# An antibody Fv against a Hymenobacter PRC-barrel protein

The target is a PRC-barrel domain-containing protein from Hymenobacter.

Target sequence: MPEYKDLAVGEAVYYPFEKAVGLIYETYTFVDGPDHRPGVSLLLSDGRNVGGFNAEEADLYLVPLGDTGLRYEFADVGQLASDYRRGVFAEAFHNAHVLHLSRTLASAPQR

Starting Fv, numbered sequentially along each chain: VH: QVQLVQSGAEVKKPGSSVKVSCKAFGGSIDDLTISWVRQAPGQGLEWMGRINLLFDFTNYAQKFQGRVTLIADKSTNTAYMELSSLRSEDTAVYYCAGTYNRGGELQVPIWGQGTMVTVSS VL: DIQMTQSPSSLSASVGDRVTITCRASQGISRMVAWYQQKPEKAPKSLIYAASRLQSGVPSRFSGSGSGTDFTLTISSLQPEDFATYYCQQYPSNPYTFGGGTKVEIK

Predicted complex (target, then binder):
Amino acid sequence: MPEYKDLAVGEAVYYPFEKAVGLIYETYTFVDGPDHRPGVSLLLSDGRNVGGFNAEEADLYLVPLGDTGLRYEFADVGQLASDYRRGVFAEAFHNAHVLHLSRTLASAPQR
Amino acid sequence: QVQLVQSGAEVKKPGSSVKVSCKAFGGSIDDLTISWVRQAPGQGLEWMGRINLLFDFTNYAQKFQGRVTLIADKSTNTAYMELSSLRSEDTAVYYCAGTYNRGGELQVPIWGQGTMVTVSS
Amino acid sequence: DIQMTQSPSSLSASVGDRVTITCRASQGISRMVAWYQQKPEKAPKSLIYAASRLQSGVPSRFSGSGSGTDFTLTISSLQPEDFATYYCQQYPSNPYTFGGGTKVEIK
Repeated sequence: MPEYKDLAVGEAVYYPFEKAVGLIYETYTFVDGPDHRPGVSLLLSDGRNVGGFNAEEADLYLVPLGDTGLRYEFADVGQLASDYRRGVFAEAFHNAHVLHLSRTLASAPQR
Repeated sequence: QVQLVQSGAEVKKPGSSVKVSCKAFGGSIDDLTISWVRQAPGQGLEWMGRINLLFDFTNYAQKFQGRVTLIADKSTNTAYMELSSLRSEDTAVYYCAGTYNRGGELQVPIWGQGTMVTVSS
Repeated sequence: DIQMTQSPSSLSASVGDRVTITCRASQGISRMVAWYQQKPEKAPKSLIYAASRLQSGVPSRFSGSGSGTDFTLTISSLQPEDFATYYCQQYPSNPYTFGGGTKVEIK
């Protein structure tokens, strides 16, 4: 059983500190000598690249929302920014917002 | 190994504006998010805002909203901070600090040397 | 905005002393706190990120701890080069506020 959120490229998250949905656009392994730390890279709906979250940080900070259907091959940050400006992520962000709203309504107290 | 070099000290009159530059060497400004932090004499560090040229976003601390403008220019590899309607309490050292746009879990800032701005009549 | 309340504002200590500096966030920020050292007329220097992880090249006498709202920077055995002002900073949420600083002075 994984001890942290099992996040993959194309999945959406909610980042509470910025009150924004985000997309996982890259998974990576950070290598620091013999150490290997898995992580994910996040693009927020307003185009901010928040940077990487290792598995522990992802578990602490990110609320998983589900698969958006996005399939993306990350090349470099310049291409990512160009793709964002061209609207490549627009449908995925819409799906992320829908997933977030559904999750929020499901958890609201009944009155 | 990116290095940030700031423009020289300035003396300004109240009501004027100042524009401090922060030029990147050994790497592209596109690889960085540039934050601006100031420090009044004998005081602590105060975060003012940040700019990312590549993703075209800017964030300002509410205290400076409407008075500060952050600009980045890829052709000169330089970021700028402009602060308008200067008052004596704006006398401070102004730092730029860069963090890489991609870097796993590390957000280690690279600091410029600081620019003293003195506002006096 | 998340406020960072740092204490004490200053302290006096001798070489070899153990020094403890605290920082409290106005809301939970998990472990997203950085610590900086600043010497007079110098830019700040990064010491710790993620509350407890030392930056490369930082001596092991520096340590950090905490999660949620309460964070601590500890210098286990103060050295002459450690007399400086120390700042915490939260970095999950804009604006990325600093604590008020702690000046560590020679007793």

All structures and binding effects described here are inferred by computation, and none has been measured.

## The edge of CDR-H2 and the light-chain loops near target F17

The first variant combines heavy-chain R50->D with light-chain G28->R and I29->V, and it is predicted to bind worse than the starting design, which remains the baseline. Heavy-chain R50, in CDR-H2, lies close to the like charge of target R48, so an acidic replacement looks chemically reasonable. In CDR-L1, light-chain G28 grazes target F17 and light-chain I29 rests against it. The variant cannot be placed reliably on the target, leaving its contacts unknown. A bulky arginine or a shorter valine might disturb the fit around target F17, but no single substitution can be blamed.

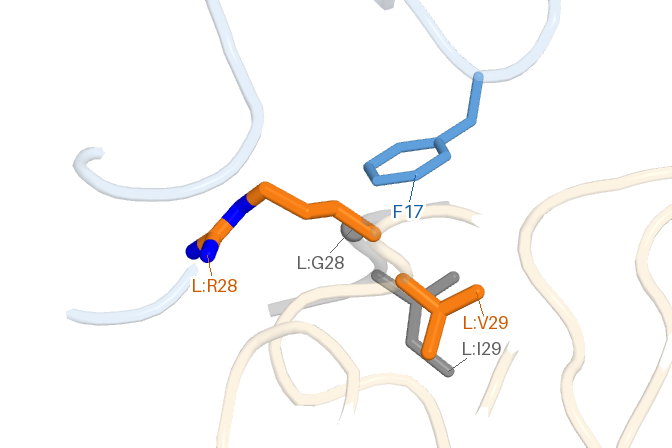
Light-chain G28->R and I29->V near target F17, overlaid on the baseline pose, with old side chains in gray, new ones in orange and target residues in blue. Dashes in these pictures mark polar contacts in a single prediction; the discussion ignores those that don't recur across predictions.

Light-chain S93->Y, in CDR-L3, comes out behind in the prediction. The serine lies against target F17 and hydrogen-bonds to its backbone, whereas the tyrosine variant has no dependable binding geometry. Tyrosine keeps a hydroxyl but carries it at the far end of a ring, probably too far out for such a close approach to the target loop. The serine stays.

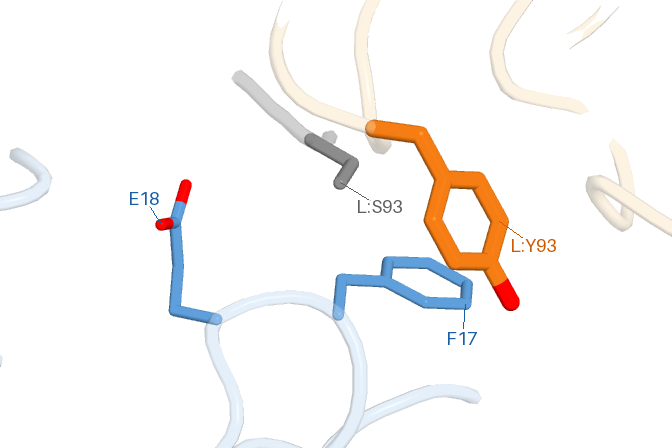
Light-chain S93->Y beside target F17 and E18.

## The periphery at CDR-H1

Heavy-chain D30->I is expected to help, and it enters the baseline. Neither the aspartate nor the isoleucine makes a lasting contact with the target, so the contacts do not explain the gain. Removing a charge or changing the preferred shape of CDR-H1 could act indirectly.

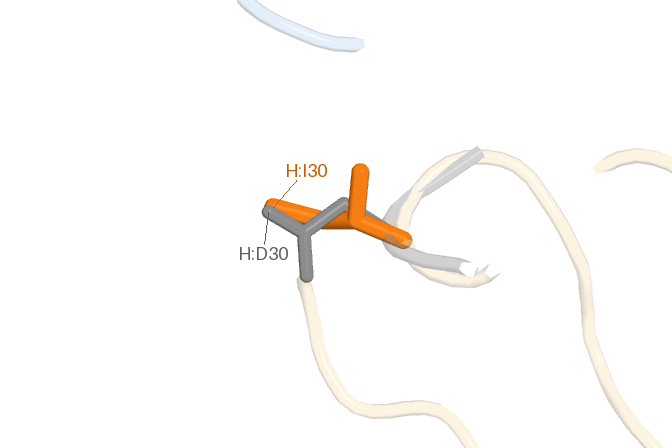
Heavy-chain D30->I, with the earlier binder overlaid on the new pose and no target residue near enough to draw.

## The hydrophobic patch and the surrounding loops

With heavy-chain F55->Y and N101->F and light-chain M32->F, predicted binding is far weaker. In the baseline, heavy-chain F55 of CDR-H2 sits against target L43, L80 and A81, a nonpolar patch where a strand meets a helix. Heavy-chain N101 of CDR-H3 has a backbone hydrogen bond with target N49, and light-chain M32 of CDR-L1 touches target F53. The variant yields no trustworthy complex and is set aside. A hydroxyl on the nonpolar patch could be costly, as could crowding by either new ring, and these effects cannot be separated.

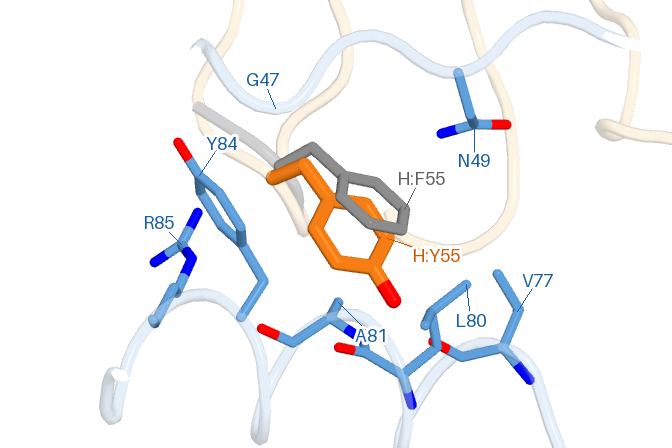
Heavy-chain F55->Y overlaid on the baseline pose, among target G47, N49, V77, L80, A81, Y84 and R85.

The combination of heavy-chain F55->L and R102->S with light-chain R53->K comes out far behind and is also dropped. Besides heavy-chain F55 on its patch, it alters the basic partners of salt bridges. Heavy-chain R102 of CDR-H3 pairs with target E26 and leans on target F74, while light-chain R53 of CDR-L2 pairs with target D32 and leans on target F30. How the variant would sit is unresolved. Leucine lacks the flat ring, serine gives up both reach and charge, and lysine presents its charge differently, so any of them might contribute.

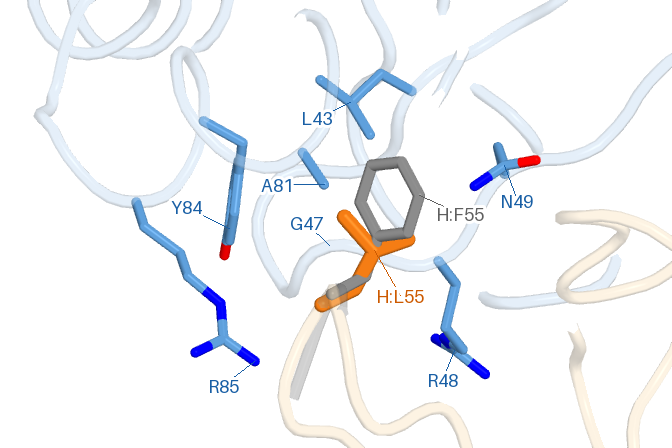
Heavy-chain F55->L overlaid on the baseline pose, with target L43, G47, R48, N49, A81, Y84 and R85.

## CDR-H2 along target G47 and R48

Heavy-chain R50->H is predicted to bind better and is carried forward. The arginine holds a positive charge close to target R48, whereas histidine, shorter and mostly neutral, only brushes that residue. Elsewhere, light-chain R31 gains a salt bridge with target E57, and light-chain R53 loses its packing and salt bridge with target D32. Relief of charge repulsion is a plausible reason for the gain. Aspartate should also have relieved it in the first variant, but the accompanying light-chain substitutions may have masked any benefit there.

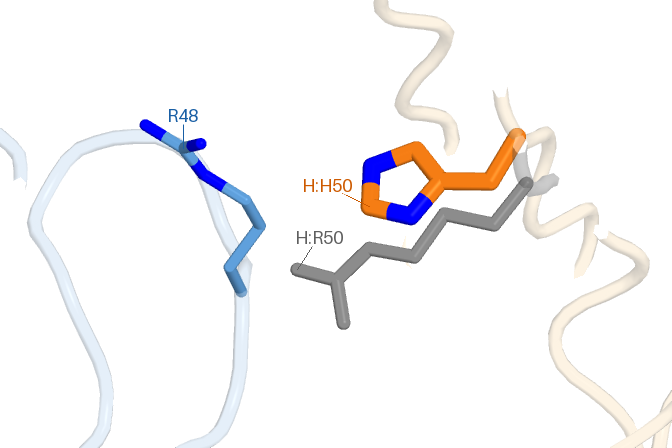
Heavy-chain R50->H facing target R48.

Heavy-chain F55->H is expected to hurt badly. In the current baseline, the phenylalanine nestles among target L43, G47, V77, L80 and A81, and with histidine the model finds no convincing placement. Because this substitution comes alone, it shows that the position matters in its own right. Histidine is aromatic but smaller and more polar, which suggests that the patch needs a nonpolar surface and that a flat ring is not enough. Phenylalanine is retained.

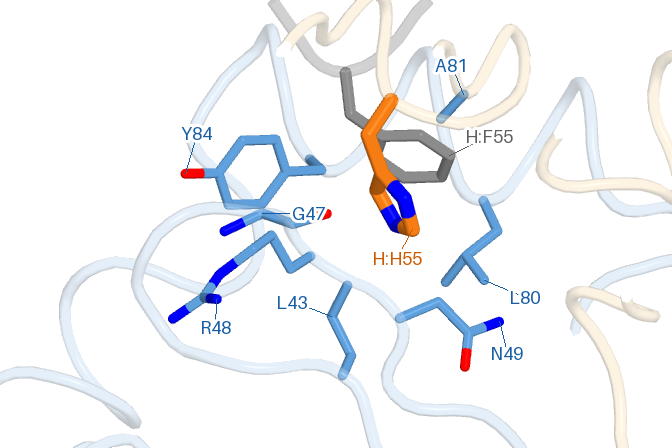
Heavy-chain F55->H amid target L43, G47, R48, N49, L80, A81 and Y84.

Further along CDR-H2, heavy-chain F57->A weakens predicted binding and is not kept. The phenylalanine covers target G47 and R48, while alanine reaches only G47, and the Fv shifts on the target. Heavy-chain F55 trades its contact with target G47 for one with target Y25. Light-chain R31 loses a salt bridge with target D32, light-chain Y96 loses a hydrogen bond with target E18, and light-chain R53 comes near the like charge of target R37. Aromatic rings lie well against arginine side chains, and this one may help to hold the whole Fv in register.

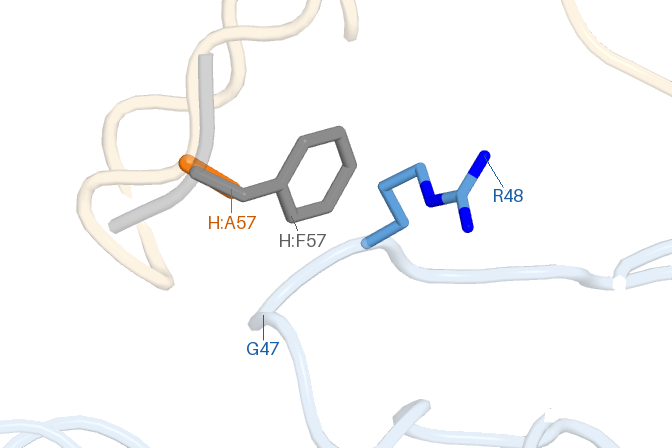
Heavy-chain F57->A at target G47 and R48, with the earlier binder overlaid on the new pose.

## Packing by CDR-L3 and CDR-H2

The variant with light-chain P92->N is predicted to bind far worse, so proline remains. This CDR-L3 residue presses against target F17 and makes a backbone hydrogen bond with target Y15. No reliable arrangement emerges with asparagine. Proline both restricts the backbone and offers a small nonpolar surface, and a flexible, polar replacement probably provides neither the loop shape nor the packing.

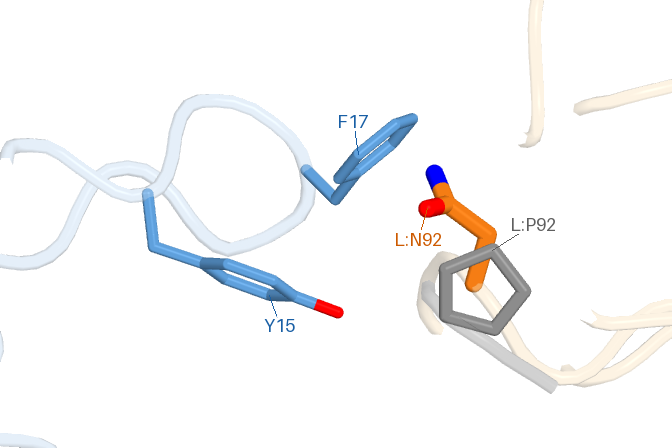
Light-chain P92->N overlaid on the baseline pose, next to target Y15 and F17.

Heavy-chain F57->L comes out behind in the prediction, leaving the baseline unchanged. Like alanine, leucine keeps the contact with target G47 but loses target R48, and the Fv again moves. Heavy-chain N59 now meets target R48, heavy-chain Q107 meets target F30, and light-chain M32 meets target Y61. In exchange, heavy-chain L54 leaves target A81, and heavy-chain F55 leaves target G47 and V77. Hydrophobicity alone seems insufficient here, since both nonaromatic replacements also disturb the neighboring phenylalanine.

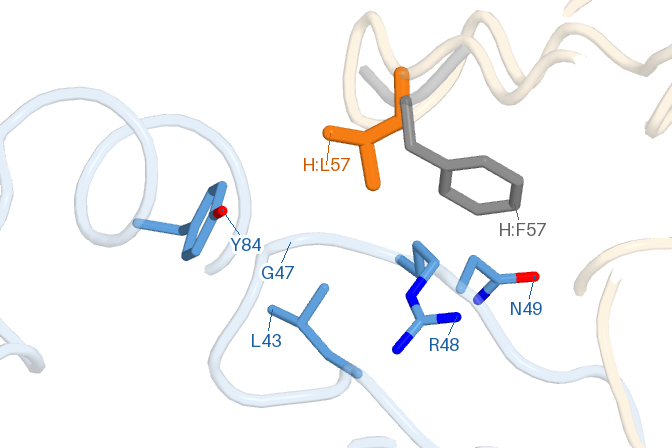
Heavy-chain F57->L with target L43, G47, R48, N49 and Y84, the earlier binder overlaid on the new pose.

## CDR-L1 near target E57 and Y61

Predicted binding is much weaker with light-chain S30->D, which is discarded. The serine hydrogen-bonds to target E57 and lies against target Y61, both in a helical stretch. The aspartate variant has no well-defined position on the target. The likely difficulty is that a hydrogen-bond donor gives way to a negative charge right beside the target's carboxylate.

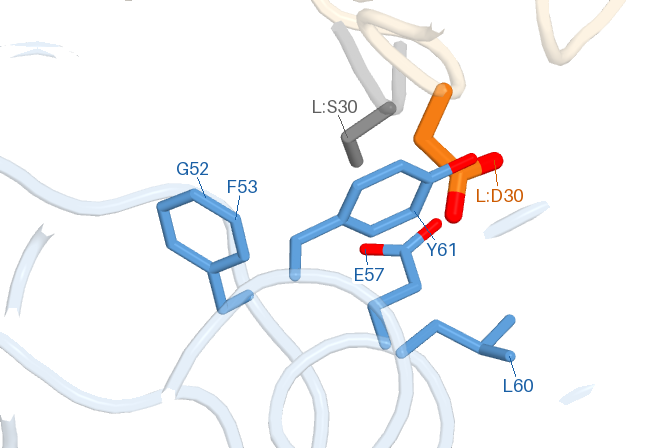
Light-chain S30->D overlaid on the baseline pose, with target G52, F53, E57, L60 and Y61.

Light-chain I29->W falls far behind in the prediction, and isoleucine stays. It makes only glancing contact with target F17 and Y61, which might suggest room for a larger residue, yet the tryptophan variant cannot be docked with confidence. This CDR-L1 position often points inward and supports the loop, so a large ring may distort it. Light contact with the target need not mean there is space to fill.

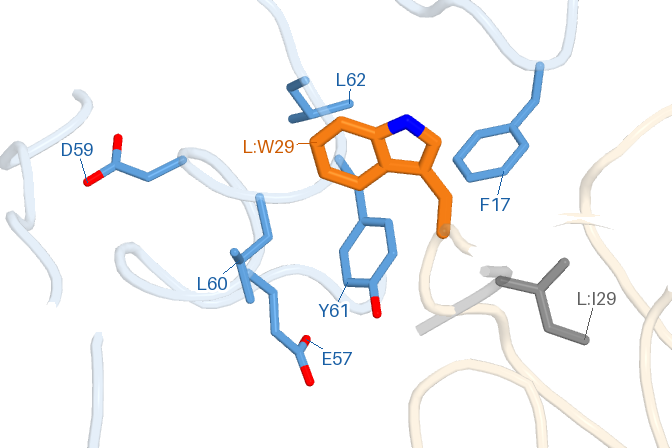
Light-chain I29->W overlaid on the baseline pose, near target F17, E57, D59, L60, Y61 and L62.

## CDR-H3 and CDR-H2 around target N49

Together, heavy-chain F57->Y, R102->T and G103->A are predicted to bind better, and all of them join the baseline. The tyrosine preserves the ring's contacts with target G47 and R48. In CDR-H3, the threonine gives up the arginine's salt bridge with target E26 and its packing against target F74 and V77, and makes a backbone hydrogen bond with target N49. Where the glycine only skims target Y25, S41 and N49, the alanine settles against target Y25 and F74. Its methyl group may replace some of the lost nonpolar contact, although this variant alone cannot assign the credit.

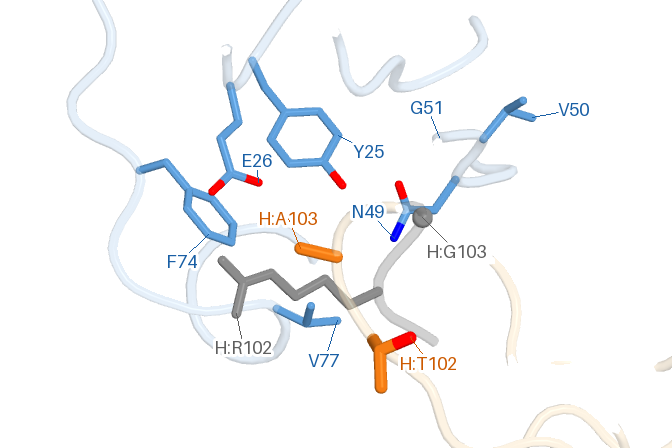
Heavy-chain G103->A and R102->T with target Y25, E26, N49, V50, G51, F74 and V77.

The reversion heavy-chain Y57->F is expected to hurt greatly, so tyrosine is kept. Either ring lies against target G47 and R48, but with phenylalanine, heavy-chain T102 loses its backbone hydrogen bond with target N49. This isolates the tyrosine hydroxyl as important alongside the new CDR-H3 residues. The hydroxyl has no evident hydrogen-bond partner on the target, so the contacts only partly explain so large an effect. It may act indirectly, by influencing how the heavy-chain loops are seated.

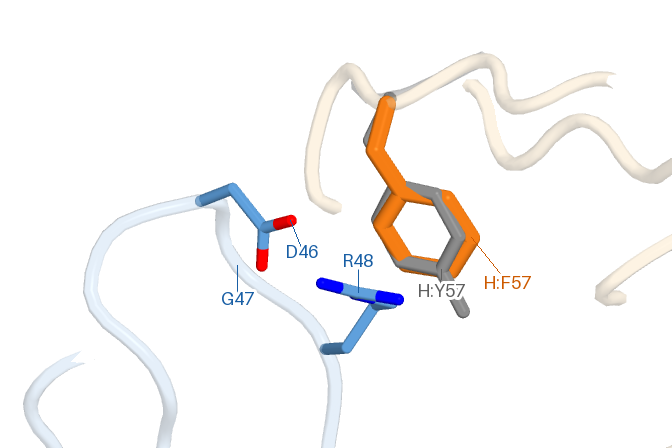
Heavy-chain Y57->F beside target D46, G47 and R48.

## CDR-H2 against the target helix

Heavy-chain F55->R makes predicted binding far weaker and is not adopted. In the baseline, the phenylalanine contacts target L43 and G47 along with the helical target residues V77, L80, A81 and Y84. The arginine variant gives no credible bound structure. Burying a charge on this largely nonpolar surface would probably be expensive, in keeping with the result for histidine.

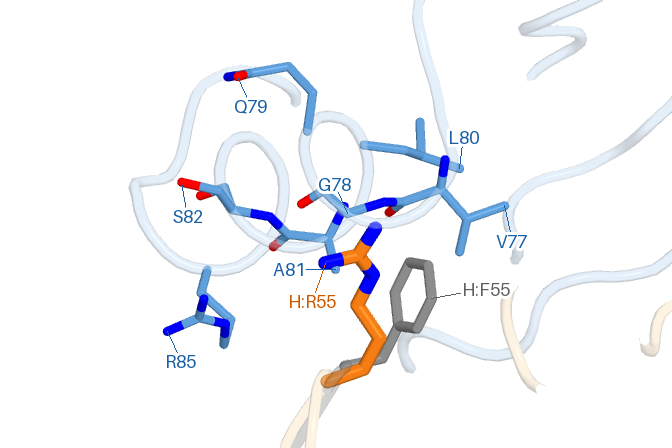
Heavy-chain F55->R overlaid on the baseline pose, with target V77, G78, Q79, L80, A81, S82 and R85.

## The interface as a whole

The best design carries heavy-chain D30->I, R50->H, F57->Y, R102->T and G103->A, with the light chain unchanged. It is predicted to bind far better than the starting design, and its interface is modelled with confidence.

Final design: VH: QVQLVQSGAEVKKPGSSVKVSCKAFGGSIIDLTISWVRQAPGQGLEWMGHINLLFDYTNYAQKFQGRVTLIADKSTNTAYMELSSLRSEDTAVYYCAGTYNTAGELQVPIWGQGTMVTVSS VL: DIQMTQSPSSLSASVGDRVTITCRASQGISRMVAWYQQKPEKAPKSLIYAASRLQSGVPSRFSGSGSGTDFTLTISSLQPEDFATYYCQQYPSNPYTFGGGTKVEIK

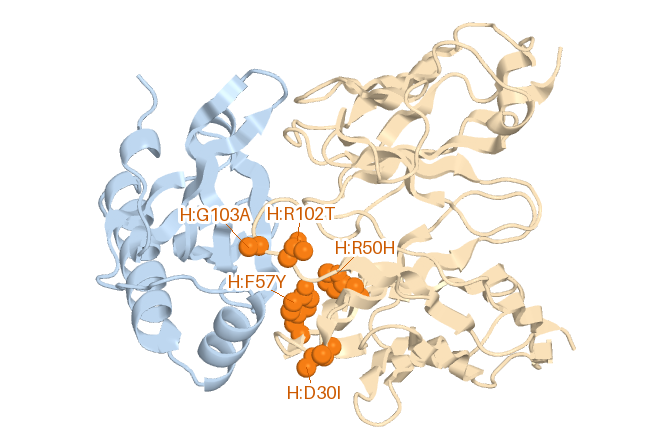
The whole final complex, with the target in pale blue, the binder in pale orange and the side chains that differ from the start as orange spheres.

In CDR-H2, the predictions favor a nonpolar ring, heavy-chain F55, on the patch around target L43, V77, L80 and A81, with heavy-chain L54 beside it against the helix. Over target G47 and R48 they favor an aromatic residue at heavy-chain position 57, specifically tyrosine with the final CDR-H3, and histidine over arginine at heavy-chain position 50. Compact residues suit CDR-H3 in that combination: heavy-chain T102 and G104 make backbone hydrogen bonds with target N49 and S41, and heavy-chain A103 meets target Y25 and F74. The salt bridge with target E26 is dispensable in this setting. Heavy-chain I30 is also preferred to aspartate, for reasons the contacts do not reveal.

On the light chain, the predictions favor keeping rigid P92 and small S93 against target F17, and a neutral hydrogen-bond donor, light-chain S30, at target E57, which also pairs with the basic light-chain R31. They disfavor polar or charged groups on the hydrophobic patch, like charges beside target R48 or E57, loss of the ring at heavy-chain position 57, and bulky aromatics at light-chain positions 29 and 93.